Shaping a minibinder for the chi subunit of DNA polymerase III

A binder at this site has to reconcile different kinds of chemistry. Aromatic rings and prolines offer a nonpolar surface to shield from water, while nearby acidic side chains and loop backbones need either water or a polar partner. The target is the chi subunit of DNA polymerase III from Betaproteobacteria, and the binder is a 69-residue miniprotein. The structures and binding effects described here, however plausible, are computed rather than measured.

Target sequence: MARIDFHSNVSNKLEYACRLTRKIWSATPVGEPVRNIVMVGETADLKKLDELLWAFSATDFLPHCLIEDEVAIDTPILLADDFLSPALSHLPHADVLIHLGMRMPSDVPGLLARFPRIVEVVTIDEAERLAGRERYKTYRDLGHELHNFDQSKA

Starting binder: SIENEMPFDPLEDAIKWFMKNKDEFPKEKARILELIKIVRADPGDKKAIAELSRRIWHAYVAKARRDRQ

A model of the two together, with the target as the first chain:
Amino acid sequence: MARIDFHSNVSNKLEYACRLTRKIWSATPVGEPVRNIVMVGETADLKKLDELLWAFSATDFLPHCLIEDEVAIDTPILLADDFLSPALSHLPHADVLIHLGMRMPSDVPGLLARFPRIVEVVTIDEAERLAGRERYKTYRDLGHELHNFDQSKA
Amino acid sequence: SIENEMPFDPLEDAIKWFMKNKDEFPKEKARILELIKIVRADPGDKKAIAELSRRIWHAYVAKARRDRQ
Repeated sequence: MARIDFHSNVSNKLEYACRLTRKIWSATPVGEPVRNIVMVGETADLKKLDELLWAFSATDFLPHCLIEDEVAIDTPILLADDFLSPALSHLPHADVLIHLGMRMPSDVPGLLARFPRIVEVVTIDEAERLAGRERYKTYRDLGHELHNFDQSKA
Repeated sequence: SIENEMPFDPLEDAIKWFMKNKDEFPKEKARILELIKIVRADPGDKKAIAELSRRIWHAYVAKARRDRQ
């Protein structure tokens, strides 16, 4: 059973994704490995996110790369344009998936078997809200643990 | 090692690490040194910061791989 957290009504998706990634990474218990994170989104968003993750925080160095990069196996944070990229078959990344796009995963059981924690980031945009609602219903109908964190008051 | 720890706190620590190890990276050294100059002249240049940070990360991984041999 996977845990799926929806962060809804987000106003700045990529900035929110950077803060969330930092929070997940900084929450690693002392003496434990840092969590491996796969961030999934559209190619244009990934290009912007790549720059933002390097330049977002002066106090953190958030190592990341595209999932196809030759350093991917040594990099804790990966950027991908698909939920289950073929590259994942030889990568260890299986802790957290952060989804920033509007797509429905084509293999939901496979996705949730690999990633026990899914984070969905959904903006105030109506098309994104509708698409996110469809993913929410899909996960709910499969019986997974769901939480919603409404950011409209943040 | 890499998977277990945060090697650098701010970018300045990453720069210090690179300056200490730069002779191990003859192909990468010239561009990284150039980017350090650019970033010091304009600390708001996010593109230069991102390229510098990415290049130092790749150098760090390369050295970690060699040290595991």

At the start, the binder's third helix lies across target Trp54 and Phe61 and extends to an acidic loop carrying Glu70 and Asp74. The binder's N-terminal loop reaches target Trp25, Phe61 and Asp74. Each mutant is compared with the reference, the best design so far, and a mutation is carried forward only if it improves on that design. All mutations are in the binder.

W57Q, in the third helix, brings a large predicted loss. In the reference, Trp57 nestles among target Trp54, Phe61, Pro63, Thr75 and Pro76 and hydrogen-bonds to Thr75. The mutant cannot be placed reliably on the target, so its contacts are unknown. Glutamine can form hydrogen bonds, but probably cannot replace the broad nonpolar face of the indole ring.

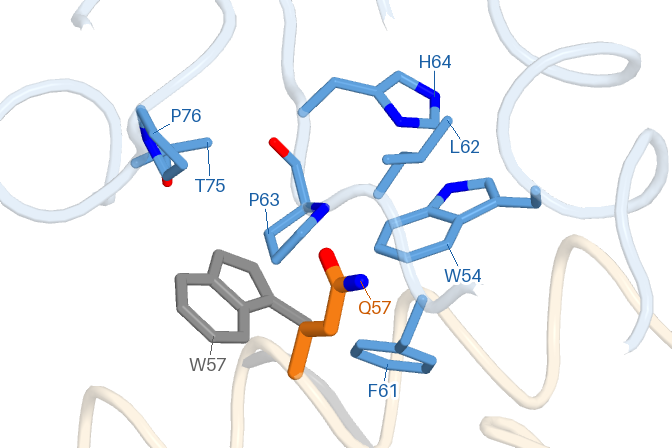
W57Q laid onto the reference pose, with the old side chain gray, the new one orange, and target residues including Trp54, Phe61, Pro63 and Thr75 blue. These views use one predicted model apiece and draw its polar contacts as dashes; only those that persist from model to model count as bonds in the text.

S53E, a turn earlier in the same helix, is predicted to bind far worse. Glutamate touches target Trp54 and Phe61 just as serine does. The likely cost lies in pushing a longer, charged side chain against aromatic rings, where it gives up water without gaining an opposite charge.

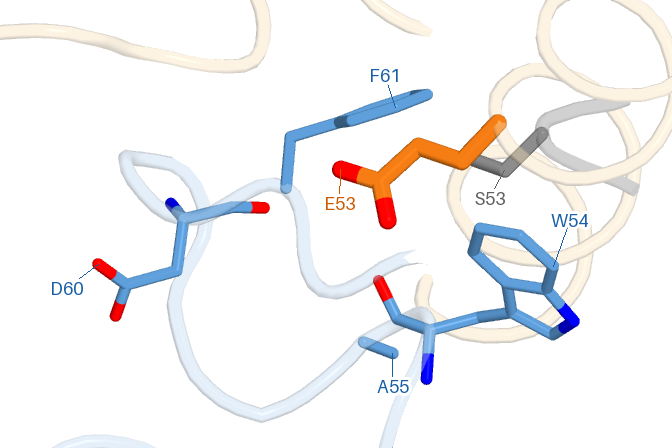
S53E with target Trp54, Ala55, Asp60 and Phe61.

P7A, in the N-terminal loop, leaves predicted affinity about the same. Neither proline nor alanine makes lasting contact with the target. A salt bridge appears elsewhere, between binder Lys47 and target Glu51, but brings no evident benefit, and Pro7 stays.

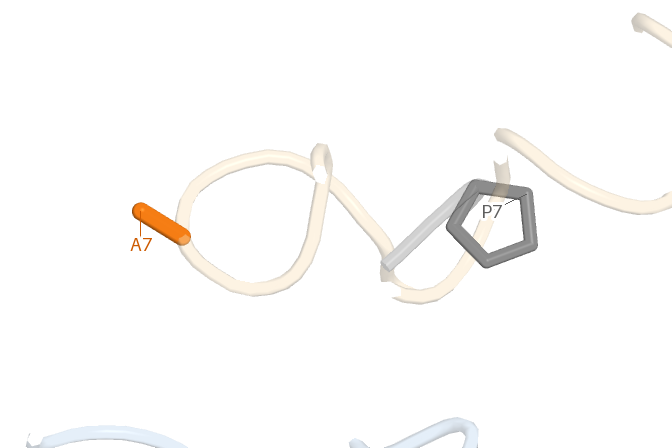
P7A, with the old binder laid onto the new pose and no target residue near enough to draw.

With S53F, predicted affinity is lower. Phenylalanine still meets target Trp54 and Phe61, but the binder shifts. Its Pro10 reaches target Ala58, while its Met6 and Ala14 lose target Trp25 and Phe61, respectively. Since both a charged and an aromatic replacement fare worse than serine, space at this position is probably limited.

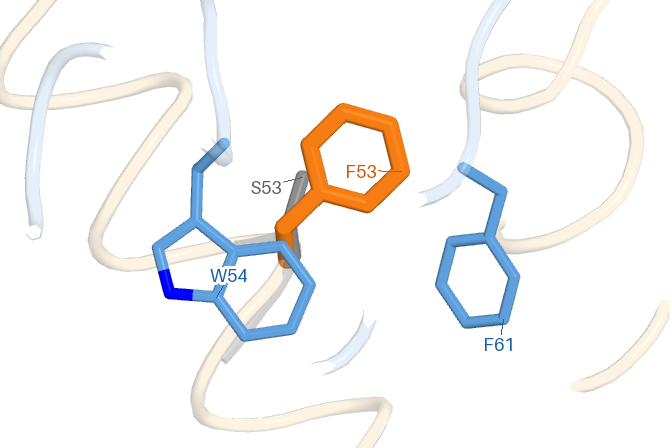
S53F beside target Trp54 and Phe61.

W57Y gives a predicted loss. Tyrosine keeps the hydrogen bond to target Thr75 and most of tryptophan's neighbors, but misses Pro76. The binder repositions, gaining a hydrogen bond from His58 to target Asp69 while Ala14 leaves target Phe61 and Lys46 leaves target Ala55. The loss is milder than with glutamine, suggesting that an aromatic ring helps and that the larger indole fits best.

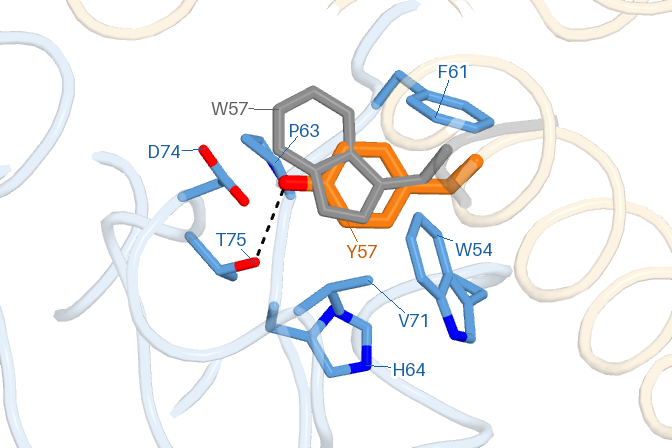
W57Y among target Trp54, Phe61, Pro63 and Thr75.

V61S, farther along the third helix, is predicted to bind worse. Serine retains valine's contacts with target Val71 and Asp74 and adds a hydrogen bond to Asp74, while binder Arg65 loses its bond to the backbone of target Glu70. A new hydrogen bond has to compete with water, and this one may not repay the loss of nonpolar bulk and of the neighboring bond.

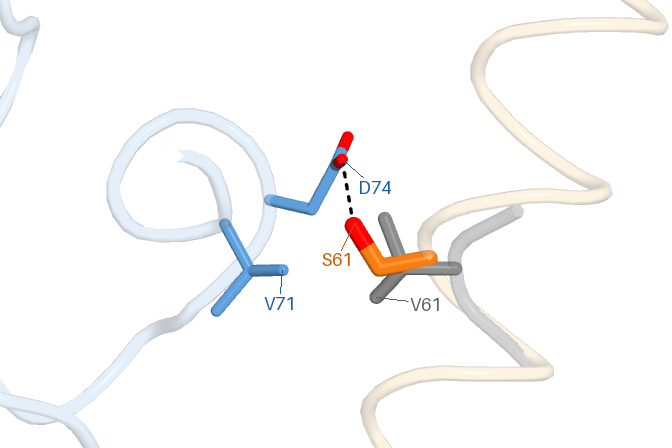
V61S with target Val71 and Asp74.

For R54Y, also in the third helix, predicted affinity is lower. Both arginine and tyrosine rest against target Trp54, so the contacts do not explain the difference. One possibility is that arginine's positive charge suits the electron-rich indole better than a neutral ring does.

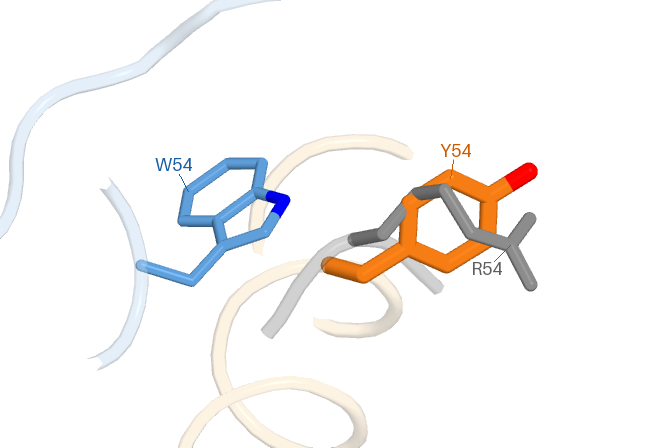
Binder mutation R54Y next to target Trp54.

F8R, in the N-terminal loop, produces a predicted loss. Phe8 lies against target Phe61, whereas arginine only grazes Ala58 and Thr59. Binder Pro10 picks up target Asp60 and Phe61, but binder Met6 loses target Trp25. The rearranged loop apparently cannot make up for the missing aromatic contact, and the starting design is still the reference.

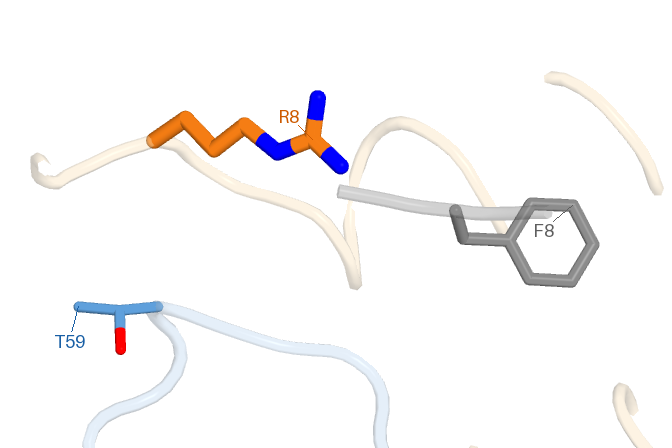
F8R near target Thr59, with the old binder laid onto the new pose.

M6R, in the same loop, produces a predicted gain. Methionine touches target Trp25, and arginine keeps that contact while extending to Ser26, although binder Ser53 loses touch with target Phe61. Arginine can lie along an aromatic ring with its tip in water, which may suit this spot, but the cause of the gain is uncertain. This mutant becomes the reference.

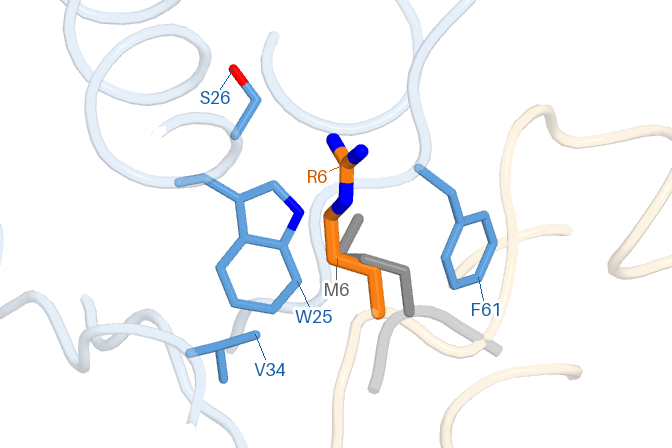
M6R with target Trp25, Ser26, Val34 and Phe61.

R6A is predicted to bind about as well as the new reference. Alanine still touches target Trp25 but not Ser26, and binder Ser53 regains target Phe61. Arginine's charge and reach therefore seem dispensable, and the preceding gain may owe as much to removing methionine. Arg6 is kept.

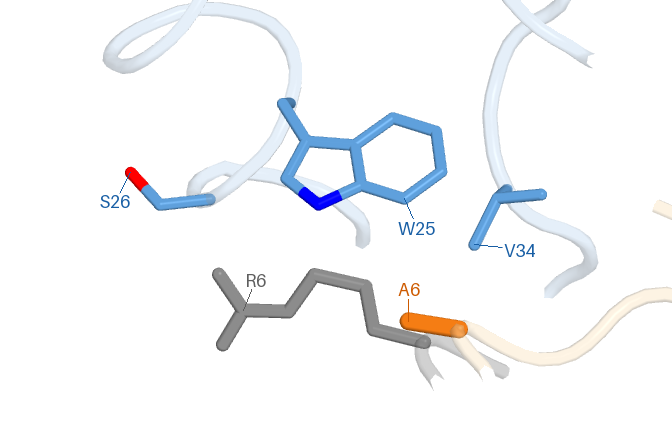
R6A with target Trp25, Ser26 and Val34.

With P10Q, just before the first helix, predicted affinity is higher. Glutamine contacts target Thr59, as proline does, and the new contacts arise elsewhere: binder Ile2 with target Asp74, and binder Arg6 with target Val34. Proline restricts the backbone, so replacing it may let the loop settle more closely. P10Q joins M6R in the reference.

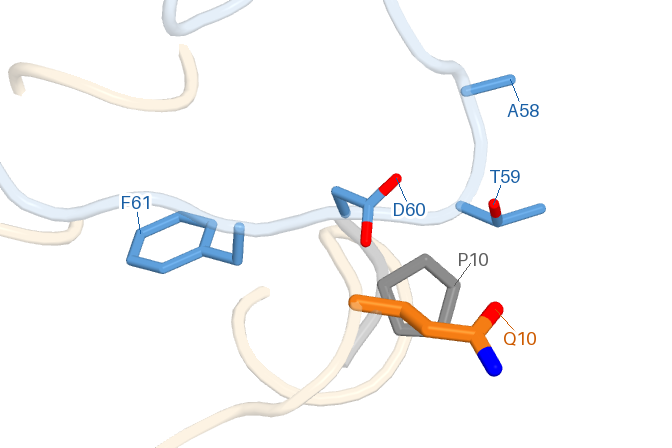
P10Q beside target Ala58, Thr59, Asp60 and Phe61.

I2F, near the N terminus, makes no appreciable difference to predicted affinity. Isoleucine touches target Asp74, while phenylalanine also spreads over Asn36, Thr75, Pro76, Pro92 and His93. Covering this partly polar patch may cost about as much in displaced water as it returns. Ile2 stays.

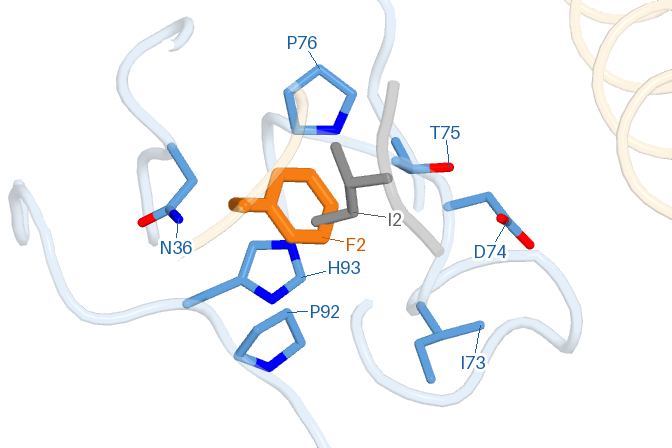
I2F with target Asn36, Asp74, Pro76, Pro92 and His93, the old binder laid onto the new pose.

Q10Y is predicted to be roughly neutral. Tyrosine keeps the contact with target Thr59. Binder Leu11 gains a backbone hydrogen bond to that threonine and binder Ser53 meets target Phe61, but binder Ile2 leaves target Asp74. The ring offers no clear advantage, and Gln10 remains.

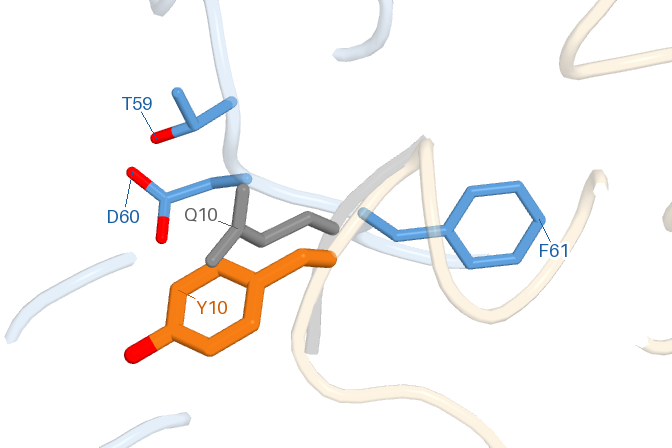
Q10Y beside target Thr59, Asp60 and Phe61.

E3A, in the N-terminal loop, is predicted to bind better. Glutamate only brushes target Val34, and alanine lightly skims a different patch that includes Asn36, Asp74 and Pro92. Its neighbors, however, gain hydrogen bonds: Ser1 to the backbone of target Ile73, the Ile2 backbone to target Asp74, and Asn4 to the backbone of target Val34. Removing a negative charge plausibly lets the terminus approach this acidic region. E3A is carried forward into the reference.

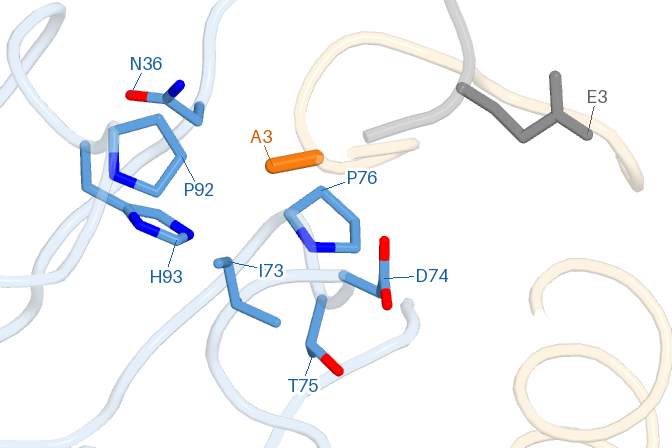
E3A with target Asn36, Ile73, Asp74 and Pro92, the old binder laid onto the new pose.

R65D, late in the third helix, leaves predicted affinity essentially unchanged. Arginine forms salt bridges with target Glu70 and Asp74 and a hydrogen bond to the Glu70 backbone, whereas aspartate finds no steady partner. The contacts do not account for this tolerance, though salt bridges exposed to water often contribute little. Arg65 is retained.

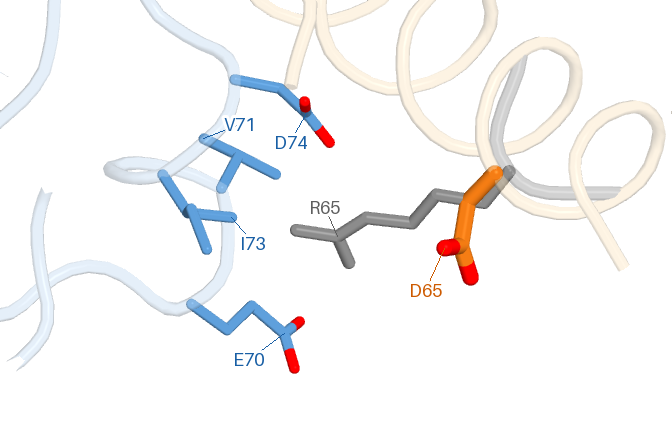
R65D with target Glu70, Val71, Ile73 and Asp74.

Q10M yields neither a clear predicted gain nor a loss. Methionine still touches target Thr59, although hydrogen bonds disappear from binder Arg6 and Leu11 to the backbones of target Ser26 and Thr59. Glutamine, tyrosine and methionine fare alike, which supports the idea that replacing proline is what matters here. Gln10 stays.

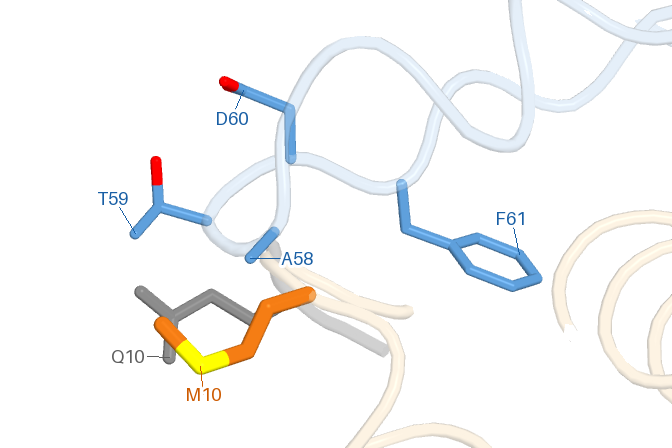
Q10M beside target Ala58, Thr59, Asp60 and Phe61.

With F8W, predicted affinity is about level with the reference. Tryptophan preserves the contact with target Phe61. Binder Arg6 gains a hydrogen bond to the backbone of target Trp25, while binder Gln10 loses target Thr59 and binder Lys47 loses its salt bridge to target Glu51. Either aromatic side chain seems to serve where arginine does not, and Phe8 is kept.

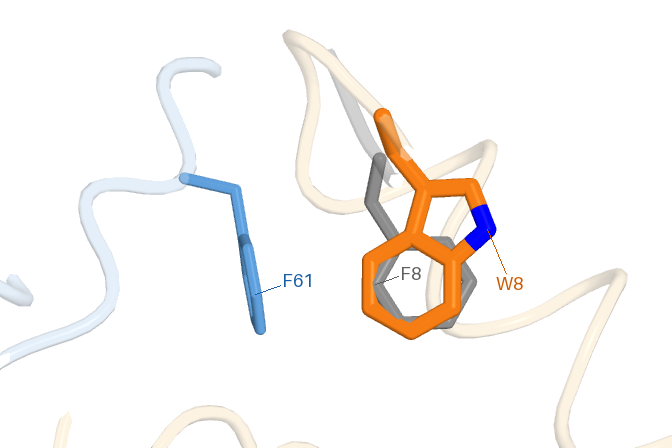
F8W against target Phe61.

The best design of the series carries E3A, M6R and P10Q. It is predicted to bind far better than the start, and its interface is modelled with confidence.

Final binder: SIANERPFDQLEDAIKWFMKNKDEFPKEKARILELIKIVRADPGDKKAIAELSRRIWHAYVAKARRDRQ

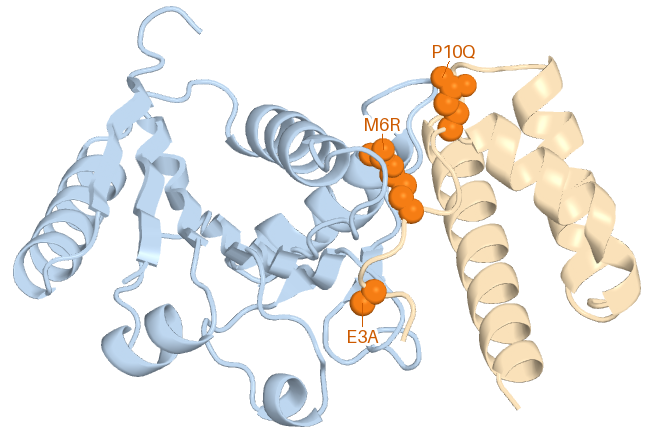
The final complex, with the target pale blue, the binder pale orange, and the side chains that differ from the start as orange spheres.

Against this target, the predictions favor a helix anchored by Trp57 among target Trp54, Phe61, Pro63, Thr75 and Pro76. Around that anchor they prefer a small serine at binder position 53, arginine over tyrosine at 54, and nonpolar valine over serine at 61. An aromatic side chain at binder position 8, phenylalanine or tryptophan, adds to the cover over target Phe61. The changes to avoid are a smaller anchor, bulk or negative charge at 53, and arginine in place of the ring at 8.

In the binder's N-terminal loop, the predictions favor alanine over glutamate at 3, arginine or alanine in place of methionine at 6, and glutamine, tyrosine or methionine in place of proline at 10. The likely common theme is a loop free to lie close and hydrogen-bond to the target's backbone. Wider contact at binder position 2 and the salt bridges of Arg65 count for little in predicted affinity.